A protein surface that sets oily side chains among charged ones poses a chemical problem: a binder must cover the nonpolar groups without stranding polar ones away from water. Here the surface belongs to an adenine nucleotide alpha hydrolase stress protein from Candidatus Bathyarchaeota, and the binder is a 73-residue miniprotein.

Target sequence, possibly a single domain: MTGGKGDMYKHILVPVDGSETAFKAAREALALAKLFGSKVVALYVVELRRLKEYEEDEREQVKRKLREFGVKTLERVQAEAGKFDVTFESMVKEGAPAEVIVETAREIEAELIVIGTRGLTGLKRMVLGSTAYRVVEWADCHVLVVK

Starting binder: MKKIEIEPYLLAFPPGSSDEEVKKFAKKLDEKLVKVFVEENGVEKAKFRHIKMFYDKKKKKAFVFMILIFEKK

Backbone model:
Amino acid sequence: MTGGKGDMYKHILVPVDGSETAFKAAREALALAKLFGSKVVALYVVELRRLKEYEEDEREQVKRKLREFGVKTLERVQAEAGKFDVTFESMVKEGAPAEVIVETAREIEAELIVIGTRGLTGLKRMVLGSTAYRVVEWADCHVLVVK
Amino acid sequence: MKKIEIEPYLLAFPPGSSDEEVKKFAKKLDEKLVKVFVEENGVEKAKFRHIKMFYDKKKKKAFVFMILIFEKK
């Protein structure tokens, strides 16, 4: 790694799930991207396990609503990105969050993942949530965990 | 009224990162994070206090646990 803009991290992936900790992580990612000259990709994962609580014939409707929530979540991050004057893209994907996050990081050749310590359903504790813990374990790039 | 507050960060490195690479990246990231935090929060003073750099042999990964210390208000 050399000094100067654009040399440290070309692509930063920031998973968001609509929680305040995820939005804080997104703001940190955007601010860092401005200093590094990075492109930020925000990712929302529709968690397919949440569909198991519904009848088979309801699952497509529920999945559509979760996807709509994901789009709105990413629009909020997009608005923040405009304030930082940072190159920004967003993605909605489906699957198990940690797996999708790591796979997406590989696909876009992200050099940094910025992730919050808890999701929407996380406990208020000092430890990593399950998604962040797995991303830290499995990622092949740098991972910055933000509280 | 001013308070001493902390913001923790954990930086995880991929397998195969050398100690020198870890120290270099952590230091450079520290400088950027302090700048980001000061600018976004309007604090007067902030600095990192590096708590621990450790290696997980099972995962073959290095970690740096960092604490940003600052005064708010």

Every structure and every effect on binding described here comes from computation, not experiment. Each round makes replacements in the incumbent, the best binder so far, and compares the variant with it.

## Round 1: L29R + K32Y

In the binder's first helix, L29 packs against target L32 and F36, and K32 against target L35 and F36. These replacements are predicted to leave the binder holding the target far less tightly. No reliable pose emerges. Arginine's charge may be unwelcome in such an oily patch, although the tyrosine could also be responsible.

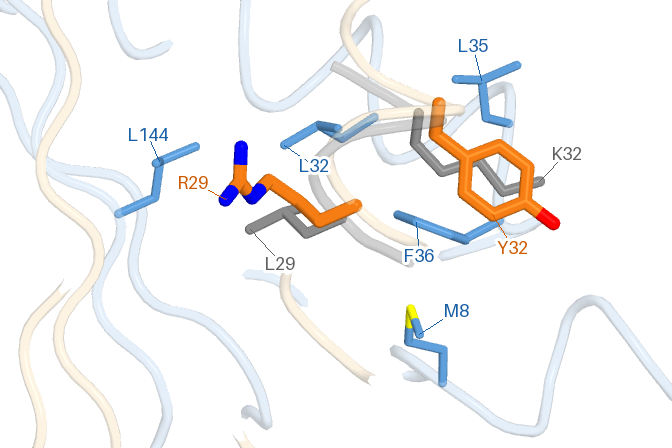
L29R + K32Y near target L32, L35 and F36, with old side chains gray, new ones orange and target residues blue. In every panel, a dashed line is a polar contact in that particular model; the text follows the consensus of the predictions, so the two can differ.

## Round 2: E7P + P8A

On the binder's first strand, E7 forms a salt bridge with target K24, and P8 rests against target K147. With both replaced, modelled binding holds steady. The salt bridge disappears, but A8 makes a backbone hydrogen bond with target K147, and binder K28 pairs with target D7. Gains and losses may cancel, and the incumbent stays.

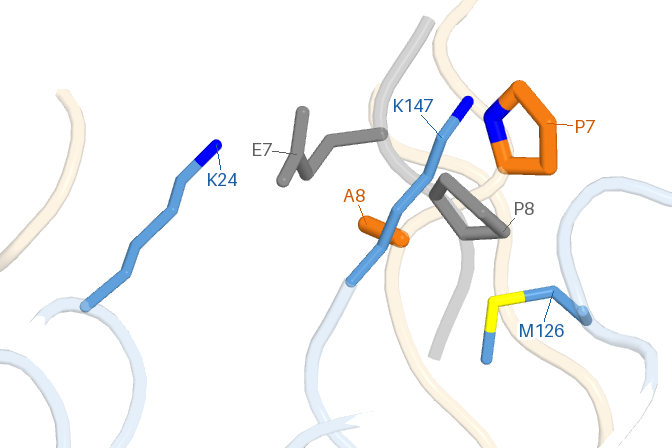
E7P + P8A with target K24, M126 and K147.

## Round 3: L10I + L33I

Binder L10 packs against target V145 and hydrogen bonds to it, backbone to backbone. In the helix, L33 touches target L32 and L144. The resulting variant is predicted to be a much looser binder, with no dependable pose. Isoleucine is as oily as leucine but branches nearer the backbone, so shape is the likely difficulty at one or both positions.

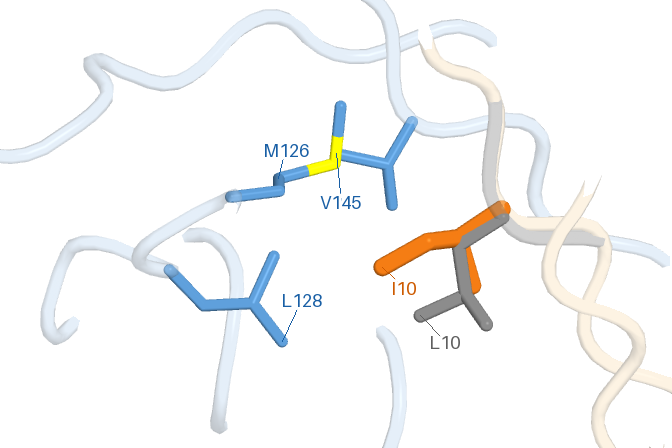
L10I with target M126, L128 and V145.

## Round 4: L11I

Binder L11, in the first strand, packs on target L144. The reading of L11I is a loss in predicted affinity. The model cannot place the variant with confidence. Isoleucine generally suits strands, which suggests that the particular fit of leucine matters more here than strand preference.

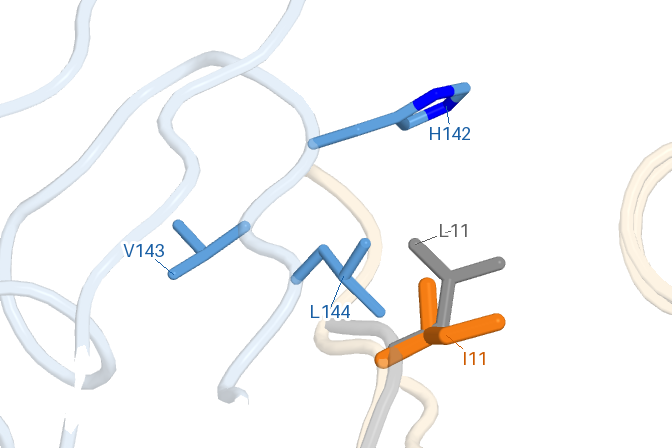
L11I with target H142, V143 and L144.

## Round 5: F13Y + P14I

Binder F13 ends the first strand against target H142, and P14 follows in a loop touching target D140, C141 and H142. Together the replacements are expected to give a far poorer binder than the incumbent. No trustworthy pose is available to show whether the added hydroxyl or the lost proline ring matters more.

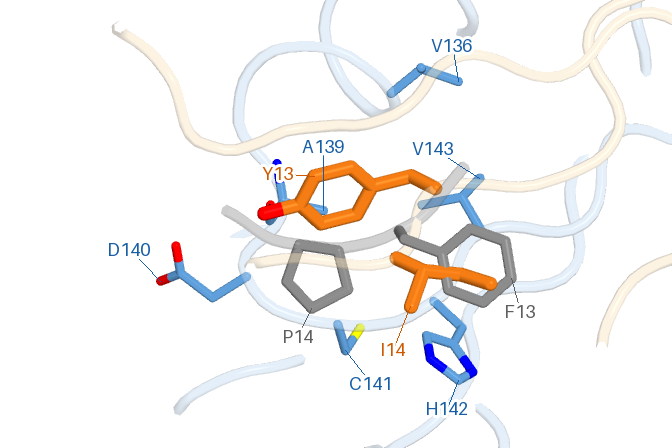
F13Y + P14I with target D140, C141 and H142.

## Round 6: K24F

Binder K24 lies in the helix and has no steady contact with the target. The K24F variant is predicted to bind more strongly, and it becomes the incumbent.

F24 packs against target K5, and binder F25 now reaches target Y9. Some contacts lapse: binder P14 with target H142, binder L33 with target L144, and the hydrogen bond from binder K61 to target A139. The ring plausibly extends the interface by covering the hydrocarbon portion of the target's lysine, where a second lysine would bring like charges together.

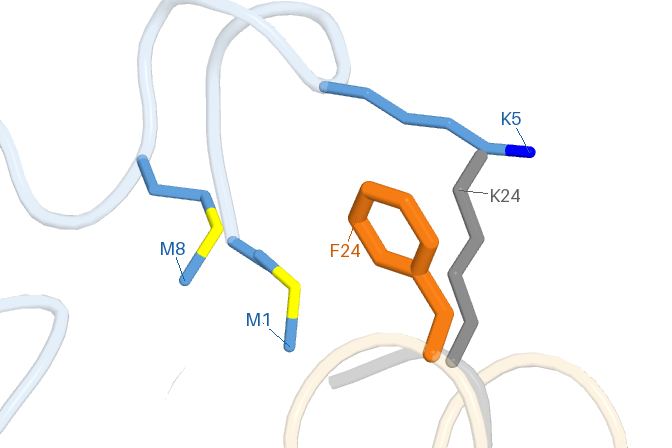
K24F with target M1, K5 and M8.

## Round 7: A12P

Binder A12 makes a backbone hydrogen bond with target V143. Proline here is expected to leave the binder attached far less tightly, and no credible pose is found. Proline has no amide hydrogen to donate and fits poorly within a sheet, so it likely disrupts the pairing of binder and target strands.

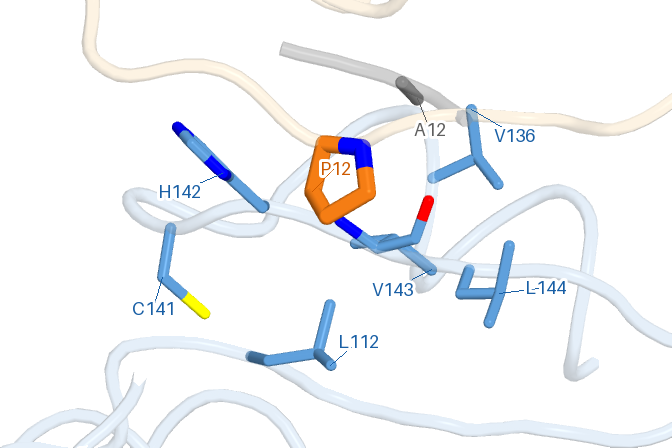
A12P laid onto the earlier design's pose, with target H142, V143 and L144.

## Round 8: P14I

In the incumbent, P14 packs on target D140 and C141. When it alone is replaced, modelled binding drops steeply and the pose becomes uncertain. Proline may hold the loop in the shape needed at the end of the strand. This replacement could account for round 5, leaving the effect of F13Y unknown.

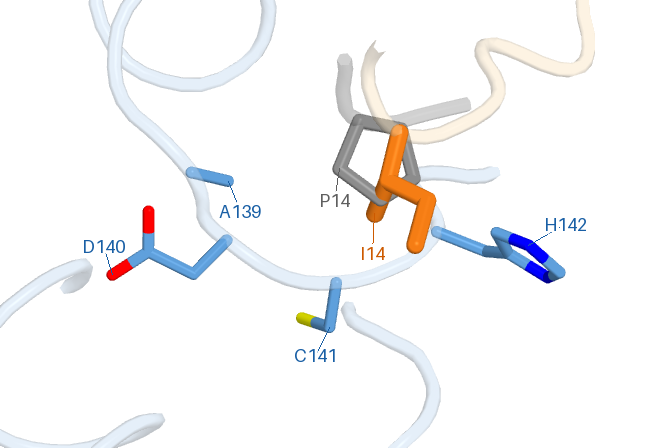
P14I with target D140, C141 and H142.

## Round 9: L33T

Binder L33 packs from the helix onto target L32. The threonine variant is predicted to be a looser binder than the incumbent. T33 only grazes that leucine. Shorter and more polar, it probably leaves the oily surface poorly covered, and its early branch is also unfavorable in a helix.

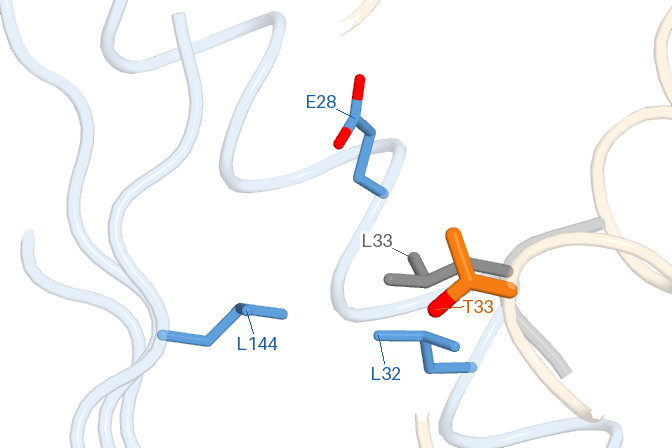
L33T with target E28, L32 and L144.

## Round 10: L29T + K61E

Binder L29 now touches target L32, F36 and L144, while K61, on the binder's third strand, lies against target E137. The pair brings a large loss in computed affinity. With no reliable pose, there are two plausible causes: threonine brings a hydroxyl into a nonpolar patch, and glutamate sets one negative charge beside another.

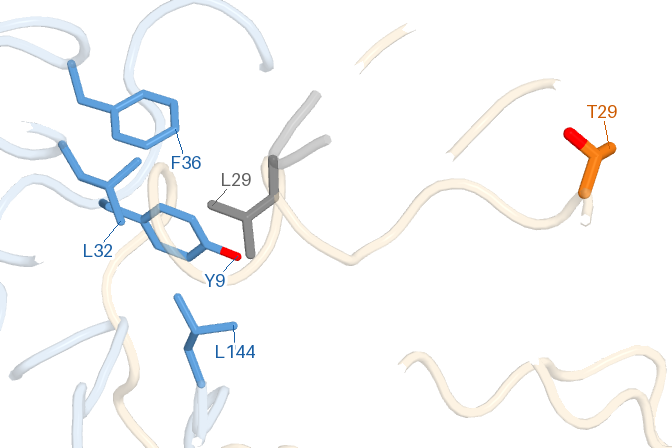
L29T laid onto the earlier design's pose, with target Y9, L32, F36 and L144.

## Round 11: E7M + L11E

Binder E7 pairs with target K24, and L11 covers target L144. Replacing both is expected to make a much poorer binder, one the model cannot place securely. Since round 2 gives up the salt bridge without an overall cost, suspicion falls mainly on the charge introduced beside target L144, though neither replacement is tested alone.

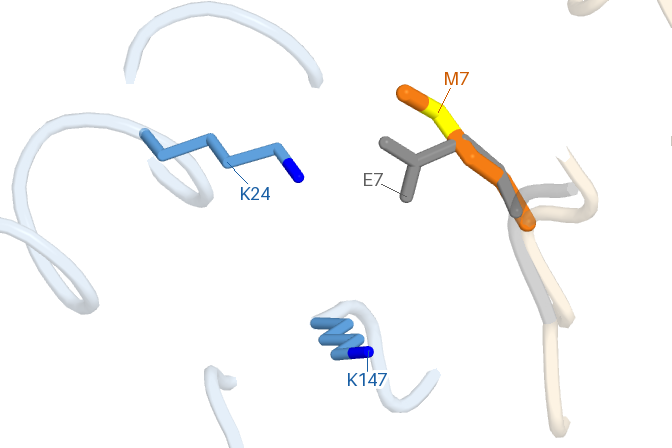
E7M laid onto the earlier design's pose, with target K24 and K147.

## Round 12: L29Y + K61W

Binder L29 sits among target L32, F36 and L144, and K61 meets target E137. This doubly aromatic variant is predicted to bind far less strongly. Its pose is unresolved. Tyrosine may be too bulky or too polar for the patch, and tryptophan removes a positive charge from beside the target's glutamate.

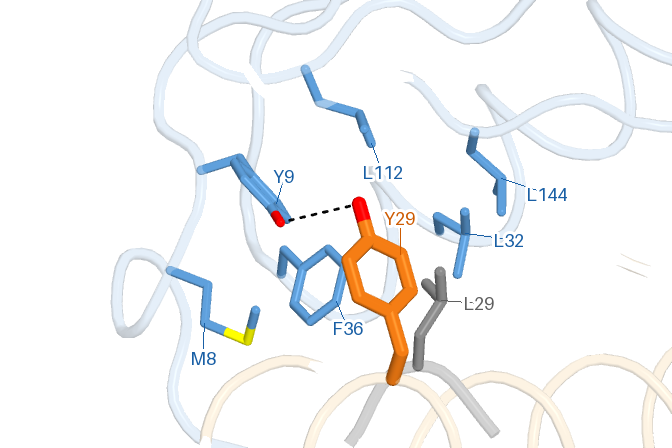
L29Y with target Y9, L32, F36 and L144.

## Round 13: L29E + V36A

Along with L29 in its oily patch, this round replaces binder V36, which packs against A31, L32 and L35 of a target helix. The changes are expected to leave the binder far less tightly bound, and no convincing pose results. Burying a carboxylate is costly, and alanine covers less surface than valine, so either could contribute.

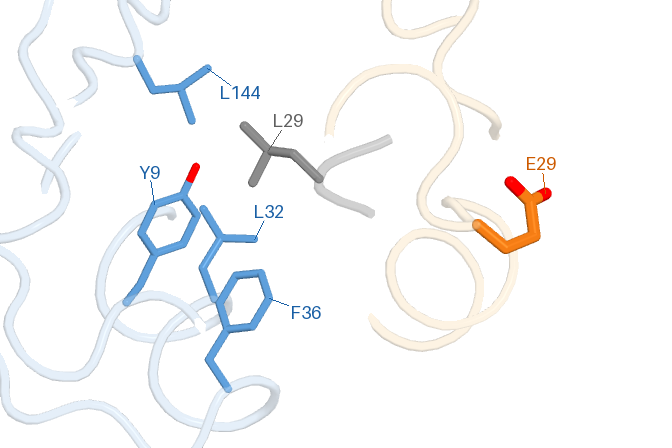
L29E laid onto the earlier design's pose, with target Y9, L32, F36 and L144.

## Round 14: E7D + F25Y

Binder E7 bridges to target K24, and F25 packs on target M8, Y9 and H142. After both replacements, modelled binding is about level, so the incumbent stays.

Y25 keeps the same partners, suggesting room for a hydroxyl. D7 loses the salt bridge and sits near the like charge of target E28, as does binder E40, while binder Y9 loses a hydrogen bond to that glutamate. The contacts do not explain why these changes cost so little.

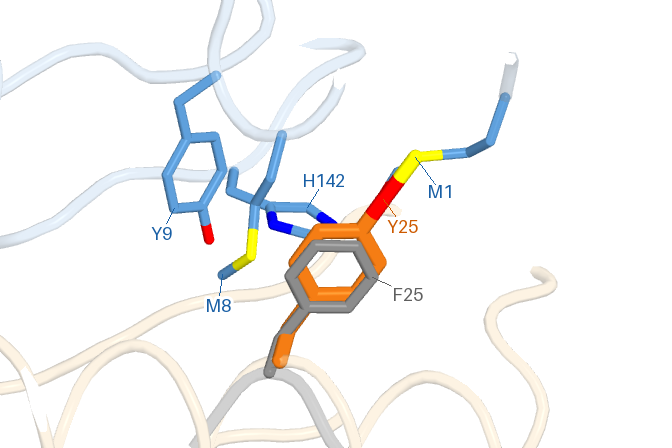
F25Y with target M8, Y9 and H142.

## Round 15: L29V

Binder L29, in contact with target L32, F36 and L144, is now replaced alone. The variant is predicted to bind about as tightly as the incumbent, which is retained. V29 keeps target L144 and picks up target Y9, but leaves target L32 and F36. The patch appears to tolerate a smaller side chain that is still nonpolar.

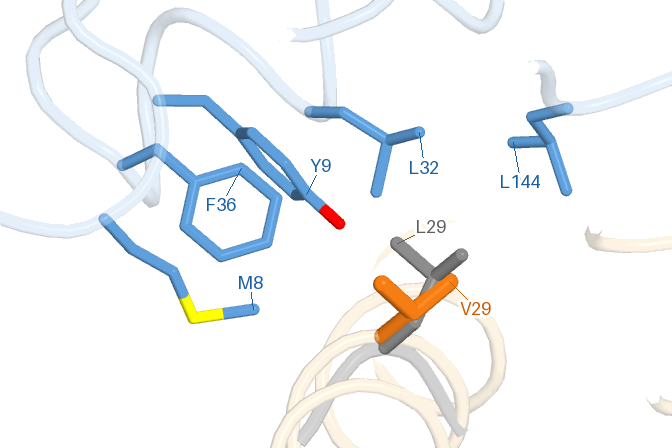
L29V with target Y9, L32, F36 and L144.

## Round 16: K61Y + M66W

On the binder's third strand, K61 lies against target E137 and M66 just brushes target L144. The computed result is a large loss in affinity.

Neither new ring makes steady contact with the target. Binder K59 also loses target E137, although binder L10 gains target L128. Every variant lacking K61 fares badly, which suggests a role for the lysine, but each carries a second replacement.

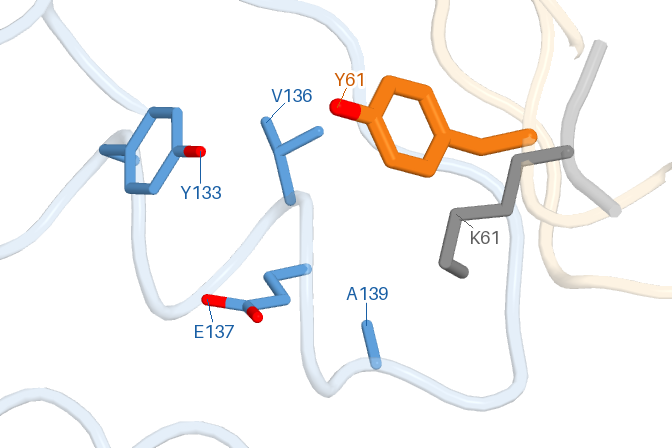
K61Y with target Y133, V136, E137 and A139.

## Round 17: L29M + I67T

Binder L29 contacts target L32, F36 and L144, and I67, on the third strand, contacts target L123. The pair is expected to give a better binder, and both are carried into the new incumbent.

M29 keeps the leucine's partners and adds target Y9 and L112, while T67 has no steady target contact. Methionine's long, flexible, nonpolar chain plausibly fills the patch more completely, though its contribution cannot be separated from the threonine's.

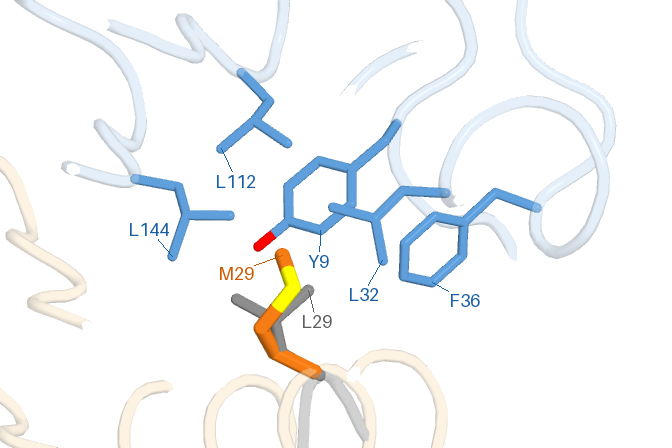
L29M with target Y9, L32, F36, L112 and L144.

## Round 18: P8Q + V36I

Binder P8 rests on target M126 and K147, and V36 in the incumbent touches target A31 and L32. This variant is predicted to bind more strongly and takes over as incumbent.

Q8 hydrogen bonds to target K147, both backbone to backbone and through a further link, and I36 extends to target L35. Binder F65 gains target M126, while M29 loses target L112. As in round 2, removing proline frees an amide that may lengthen the strand pairing. That round shows no net gain, so the glutamine side chain or the larger isoleucine may matter too.

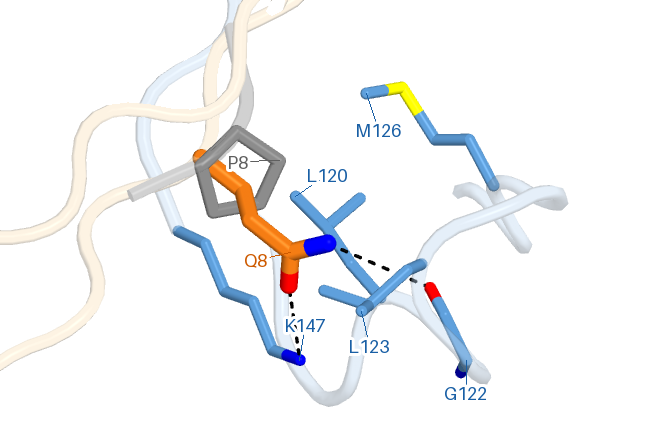
P8Q with target L120, M126 and K147.

## Round 19: Y9F + D30L

Binder Y9 packs on target L144 and V146, whereas D30, in the helix, has no steady target contact. These replacements are expected to leave the binder holding the target more tightly, and both are kept.

F9 has the same partners, and L30 makes no steady target contact either. Binder M29 regains target L112, binder F37 meets target E28, and binder E40 loses a salt bridge with target R27. Removing the hydroxyl may suit the nonpolar surroundings, and leucine may stabilize the helix, but neither effect is isolated.

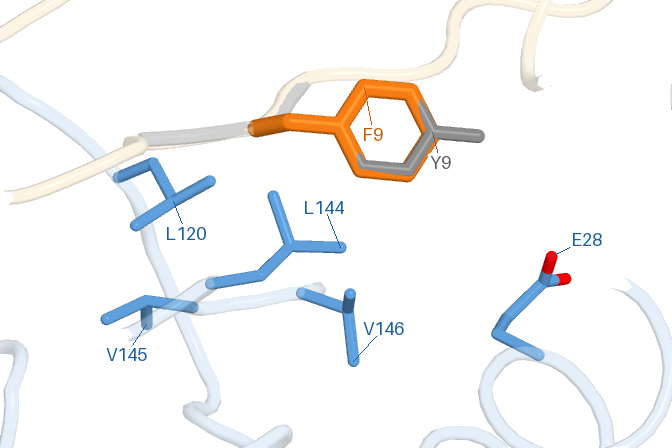
Y9F with target E28, L144 and V146.

## What the target asks of a binder

The best design overall carries P8Q + Y9F + K24F + L29M + D30L + V36I + I67T. It is predicted to bind far better than the starting binder, with a confidently modelled interface.

Final binder: MKKIEIEQFLLAFPPGSSDEEVKFFAKKMLEKLVKIFVEENGVEKAKFRHIKMFYDKKKKKAFVFMTLIFEKK

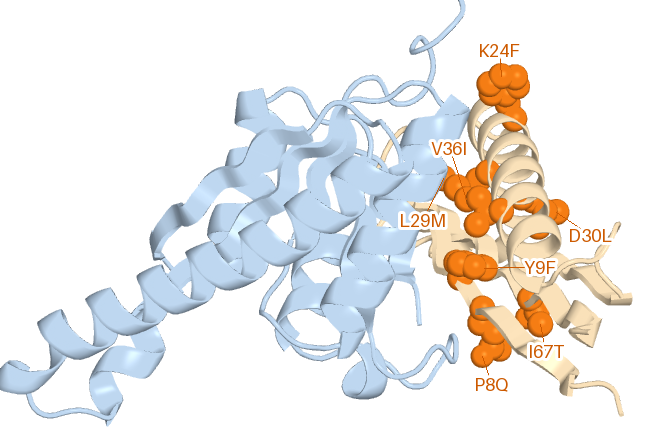
The final complex, with the target pale blue, the binder pale orange and side chains that differ from the start as orange spheres.

The predictions favor a binder strand paired with the target's own, through backbone hydrogen bonds from binder L10 and A12 to target V145 and V143. Phenylalanine at binder position 9 and leucine at 11 cover target L144, and F13 meets target H142. Proline is favored at 14 and disfavored at 12, and even isoleucine is a poor substitute at 11.

On the binder's helix, the predictions favor nonpolar side chains facing target L32, L35 and F36: methionine at 29, leucine at 33 and isoleucine at 36. An aromatic ring suits position 25. Phenylalanine at 24 is the only gain traced to a single replacement, although its contact with target K5, like the hydrogen bonds of binder Q8, is not among the steady contacts of the final model.

At the rim, the predictions favor keeping binder K59 and K61 beside target E137, while the salt bridge from binder E7 appears dispensable. They argue against shortening position 33 to threonine and, more tentatively because those replacements come in pairs, against charged or polar groups at 11 and 29.